The target was a DUF2057 domain-containing protein from Pseudomonadota.

Target sequence: MLIQQEAQVRLLSISRWVIQCCIAAVVAGAAATGHAGTDPSGQVLVFDIVGGQRPRSADGPLLVLSATGQISVRPPRPGDARITVQLSPAESAALLDAVVTQYGAFDIDGAAIDDALSRAGDGRLRIADASTTSLTLTLDDRHHAVSVTALPQQARRHPEIVPLQRFFRLAGYLQARAAALTAHPHTSAAPD

Starting nanobody, numbered sequentially along the chain: QVQLVESGGGLVQPGGRLRLSCAASGFPFKYFAMQWYRQSPGTERELVAAIRALDGRTDYGDSVKGRFTISRDNAKTTVYLEMNSLKPEDTATYYCSAKAGTVQYWGRGTQVTVSS

All structures and effects on binding described here were computed predictions, not measurements.

## Mutant 1: position 31 and position 101

The Y31->E, G101->A mutant was predicted to lose much of its affinity. Binder Y31, in CDR1, had lain against target L96, V100 and L139 and hydrogen-bonded to D97, whereas G101, in CDR3, only grazed target T138. The mutant could not be placed reliably. Glutamate would seem ill suited to a greasy patch beside an aspartate, although neither mutation was tested alone.

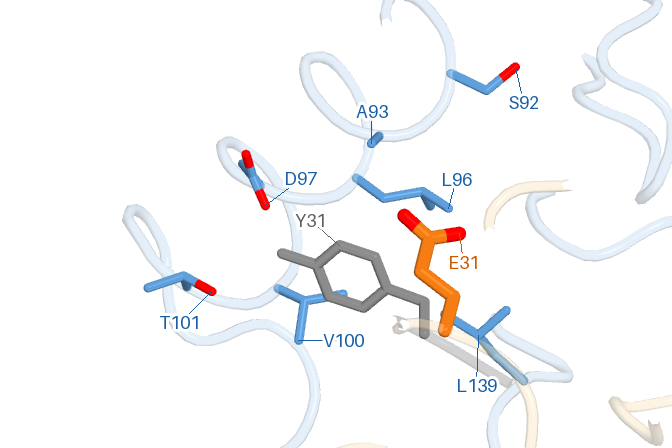
Y31->E overlaid on the earlier pose near target L96, D97 and V100, with the old side chain gray, the new one orange and target residues blue. In every panel, a dashed line is a polar contact in that particular model; the description keeps to bonds found in a majority of the models.

## Mutant 2: position 52

If R52->F were made, binding would probably improve, according to the prediction. This CDR2 arginine had touched target D140 but also sat near the like-charged R142. Phenylalanine packed against target W17, D140 and D141, and in the shifted pose binder Y31 and L54 made additional contacts. The gain may have come from ring packing together with relief of repulsion. This became the parent sequence.

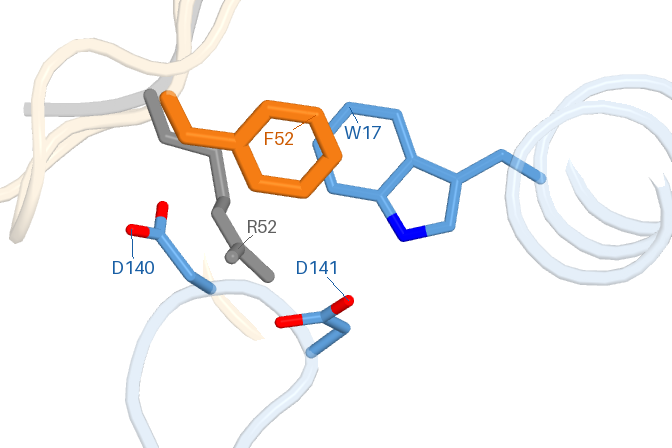
R52->F with target W17, D140 and D141, the old binder overlaid on the new pose.

## Mutant 3: positions 53, 55 and 105

For A53->G, D55->E and Y105->D, the model indicated severely impaired binding. In CDR2, G53 kept the backbone hydrogen bond to target D140, and E55 traded an unfavorable approach to D140 for a salt bridge with target R142. In CDR3, D105 lost a marginal contact with target T68. The pose moved, undoing some of the packing that Y31 and L54 had just gained. A new salt bridge thus did not guarantee a better interface, and the parent sequence stayed.

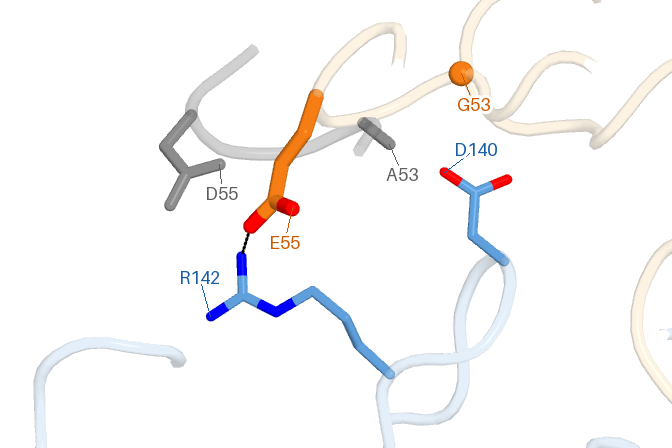
A53->G and D55->E with target D140 and R142.

## Mutant 4: positions 33 and 101

Next to the parent sequence, the A33->E, G101->V mutant was predicted to bind better. Binder A33 had rested on target W17; glutamate instead formed a salt bridge with target R16, though close to the acidic D140. Valine gave position 101, previously without a steady contact, a branched side chain that packed against target G42, V44 and T138. Either mutation could have helped, and both were carried forward.

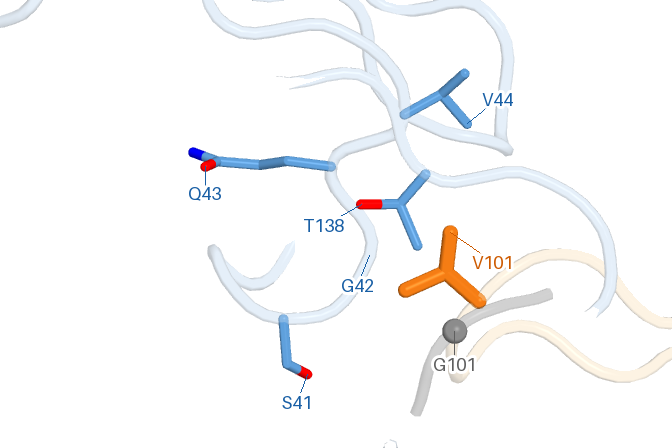
G101->V with target G42, V44 and T138.

## Mutant 5: positions 31 and 104

Under Y31->T and Q104->D, predicted affinity fell sharply. Binder Q104, in CDR3, had made no lasting target contact, while Y31 spanned target A93, L96, D97, V100 and L139. No trustworthy pose emerged. Threonine retained a hydroxyl but was probably too short to cover that surface, though the added aspartate may also have mattered.

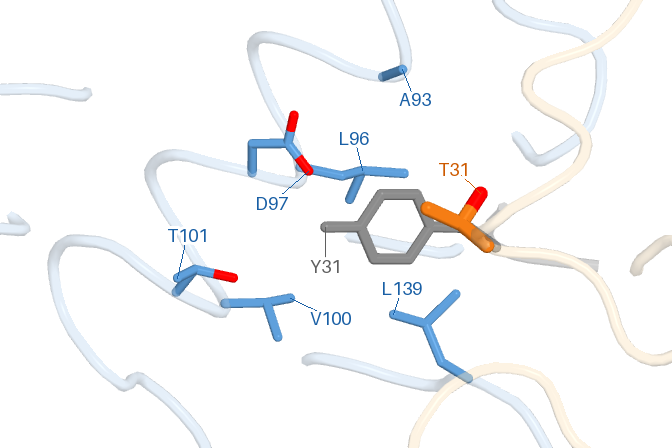
Y31->T overlaid on the earlier pose near target L96, D97 and L139.

## Mutant 6: positions 32 and 54

The F32->L, L54->R mutant was expected to bind far more weakly. Binder F32, in CDR1, had packed on target A67, and L54, in CDR2, on target F106, L139 and D140. The model found no convincing arrangement. Arginine would have brought charge to a largely hydrophobic site, but the loss of the F32 ring could have contributed too.

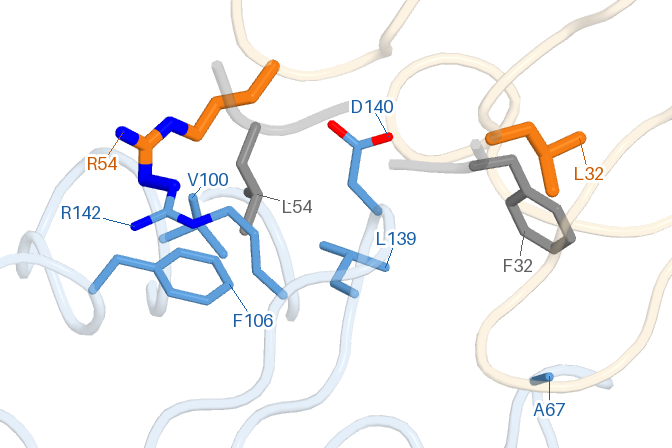
L54->R and F32->L with target A67, F106, L139 and D140.

## Mutant 7: position 54

With L54->D alone, the prediction was that binding would be badly compromised. The pose again became uncertain. Aspartate removed the leucine's nonpolar surface from target F106 and L139 and would have put a negative charge beside D140. With the arginine result, this suggested that the site favored a hydrophobic side chain.

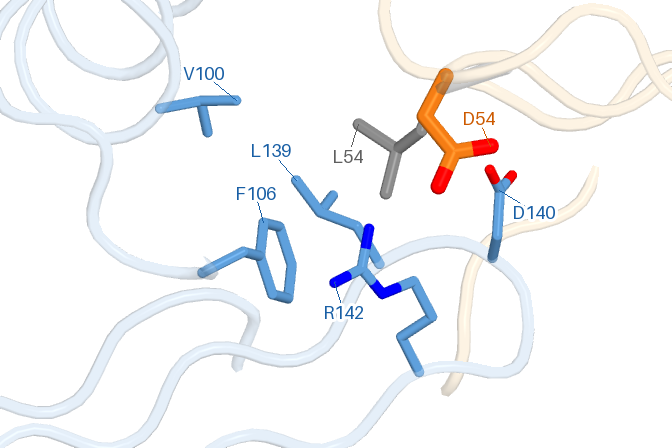
L54->D overlaid on the earlier pose near target F106, L139 and D140.

## Mutant 8: position 100

The model's verdict on A100->G was greatly impaired binding. This CDR3 residue only brushed target A67, both before and after. However, the pose shifted: binder K99 and T102 gained packing, while V101 lost target V44 and V103 lost target A67. Glycine's flexibility may have unsettled the loop, so a residue with little direct contact could still matter.

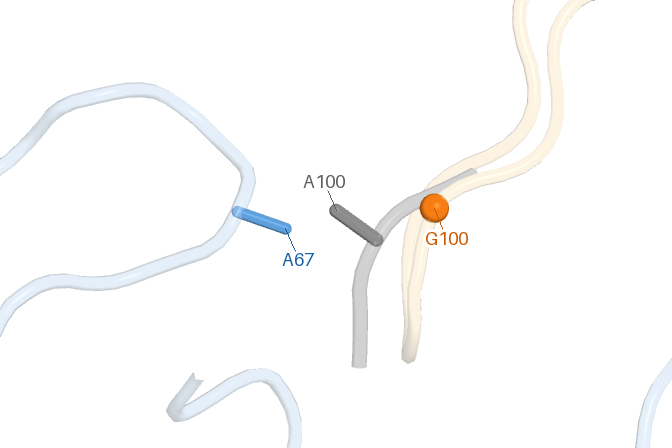
A100->G with target A67.

## Mutant 9: positions 31 and 105

Compared with the parent sequence, the Y31->K, Y105->P mutant bound far worse in the model. It had no dependable pose. Lysine might in principle have paired with target D97, but it lacked the ring that had covered L96 and V100. Proline, replacing a tyrosine that scarcely met target T68, may separately have distorted the end of CDR3.

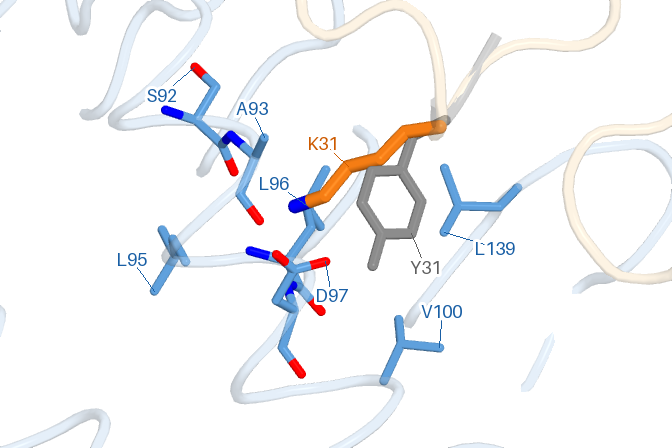
Y31->K overlaid on the earlier pose near target L96, D97 and V100.

## Mutant 10: positions 55 and 57

Under D55->P and R57->N, computed affinity dropped steeply. In CDR2, D55 had sat unfavorably near target D140, while R57 formed a salt bridge with target D141. The mutant's placement was unresolved. Any benefit from removing the repulsion was presumably outweighed by the lost salt bridge, by proline's backbone constraint, or by both.

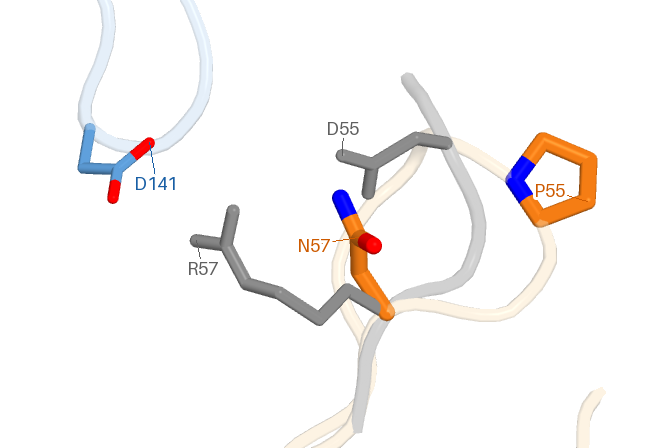
R57->N and D55->P overlaid on the earlier pose near target D141.

## Mutant 11: positions 31, 100 and 102

The Y31->W, A100->D, T102->Y mutant was predicted to suffer a large loss of affinity. Tryptophan kept an aromatic ring but was bulkier and lacked the tyrosine hydroxyl. Aspartate added charge near target A67, and tyrosine replaced a small CDR3 residue that had hydrogen-bonded to the backbone of target G42. With no reliable pose, these effects could not be separated.

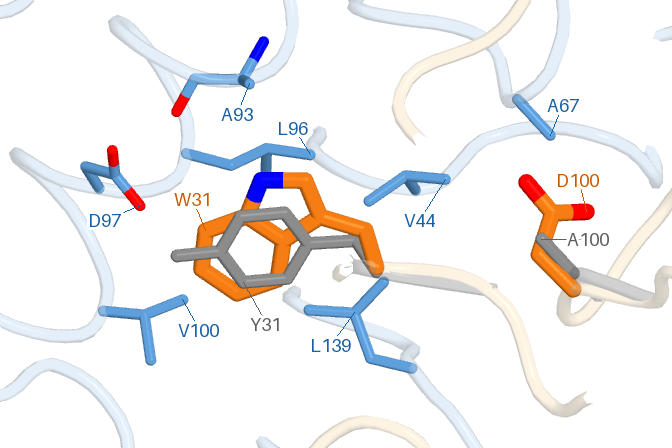
Y31->W and A100->D overlaid on the earlier pose near target A67, L96 and D97.

## Mutant 12: position 52

Were F52->I made, binding would be expected to weaken greatly. Binder F52 had by now been packing against target R16, D140 and D141; isoleucine reached only D140, and the pose shifted. Since isoleucine is also uncharged, the earlier advantage over arginine probably depended on the broad, flat ring and not simply on removing a charge.

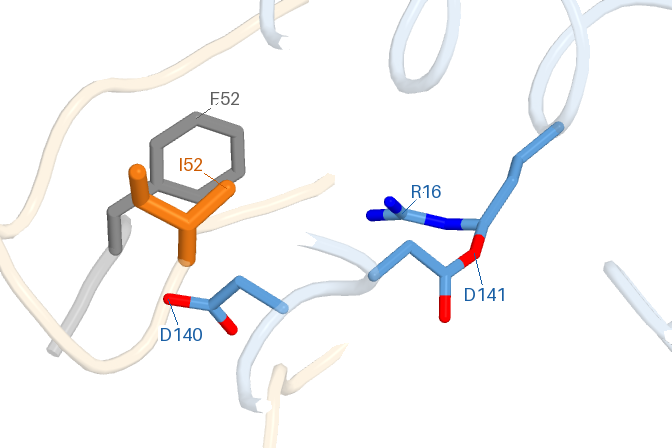
F52->I with target R16, D140 and D141.

## Mutant 13: positions 54, 57 and 101

For L54->R, R57->N and V101->E, the model pointed to heavily impaired binding. No credible pose remained. The mutations put charges where binder L54 had met target F106 and L139 and where V101 had met target V44, and also removed the partner of target D141. Any of these could have been responsible.

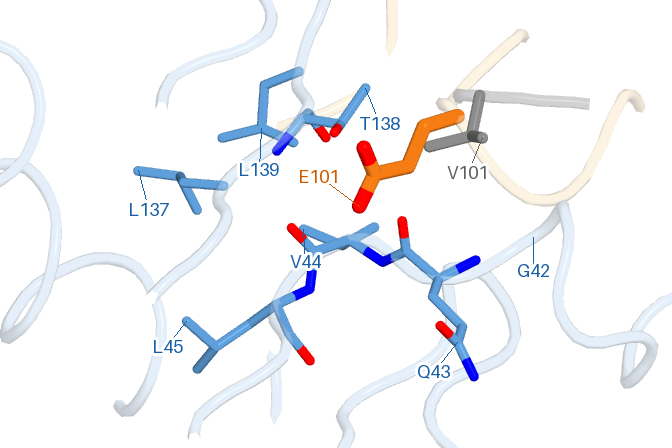
V101->E overlaid on the earlier pose near target G42, V44 and T138.

## Mutant 14: positions 31 and 50

Relative to the parent sequence, the Y31->R, A50->S mutant was predicted to bind much worse. Binder A50, in CDR2, had been only in glancing contact with target R16, and the mutant could not be positioned with confidence. As with lysine, a positive charge near target D97 seemed a poor substitute for tyrosine's packing, though serine's share was unknown.

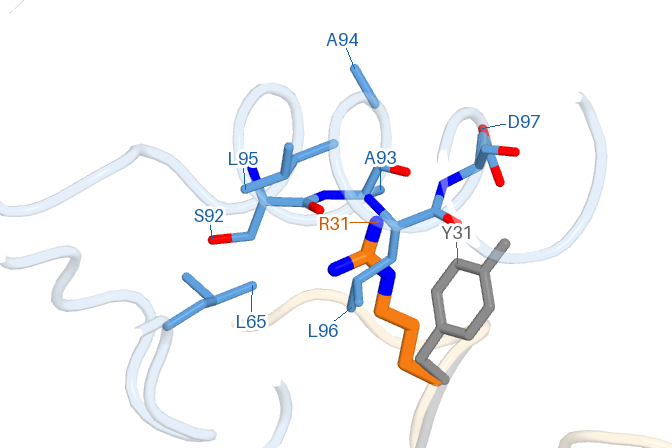
Y31->R overlaid on the earlier pose near target A93, L96 and D97.

## Mutant 15: positions 50, 59 and 102

Under A50->L, D59->T and T102->S, predicted affinity rose. Neither new CDR2 residue held a steady target contact, so the salt bridge from D59 to target R16 was lost. In the shifted pose, binder S102 kept the hydrogen bond to the backbone of target G42, added one to the backbone of D39 and packed against that residue. The smaller side chain may have fitted this target loop more closely, but no mutant isolated it. All three mutations were kept.

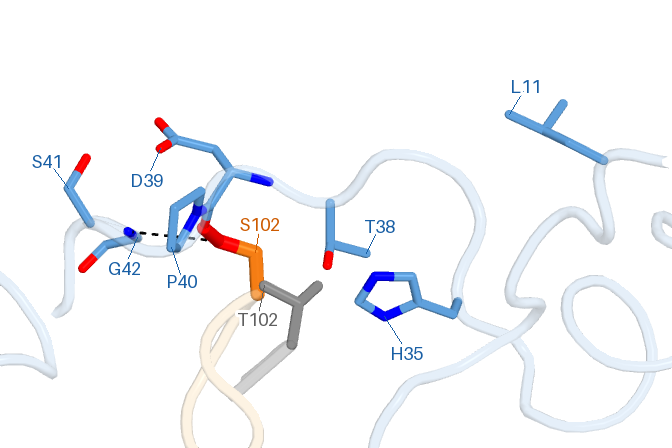
T102->S with target D39 and G42.

## The resulting design

The best design overall was mutant 15, carrying A33->E, A50->L, R52->F, D59->T, G101->V and T102->S. It had a confidently modelled interface and was predicted to bind far better than the starting nanobody.

Final sequence: QVQLVESGGGLVQPGGRLRLSCAASGFPFKYFEMQWYRQSPGTERELVALIFALDGRTTYGDSVKGRFTISRDNAKTTVYLEMNSLKPEDTATYYCSAKAVSVQYWGRGTQVTVSS

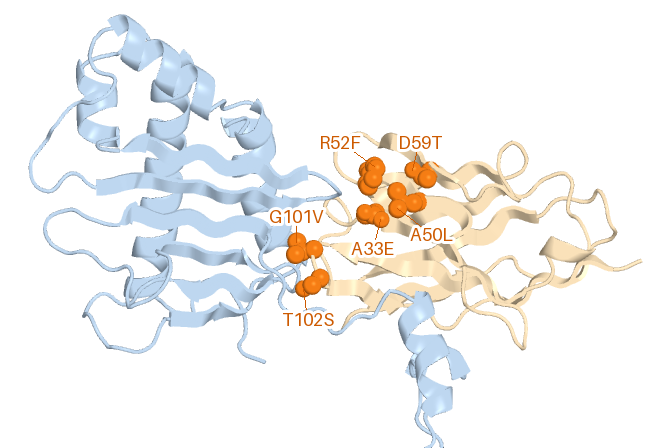
The final complex, with the target pale blue, the binder pale orange and side chains that differ from the start as orange spheres.

## What the target wanted

In CDR1, the predictions favored tyrosine at binder position 31, packed against the target helix at A93, L96 and V100 and hydrogen-bonded to D97. Every replacement fared much worse, although each came with other mutations. Nearby, binder K30 paired with target D97, and P28 and F32 added packing.

In CDR2, they favored an aromatic ring at 52 against target D140 and D141, and a hydrophobic residue at 54 against F106 and L139. The backbone at 53 and 54 hydrogen-bonded to target D140, and R57 supplied a positive partner for D141. Binder E33 ended near D140 without its earlier salt bridge, so its value was uncertain.

In CDR3, they favored alanine over glycine at 100, valine at 101 against target V44 and T138, and a small hydroxyl-bearing residue at 102 beside the backbone of D39 and G42, with V103 resting on A67 and T68.

The predictions argued against charge at the packing positions 31, 54 and 101, against giving up the ring at 52, and against judging a mutant by its salt bridges alone.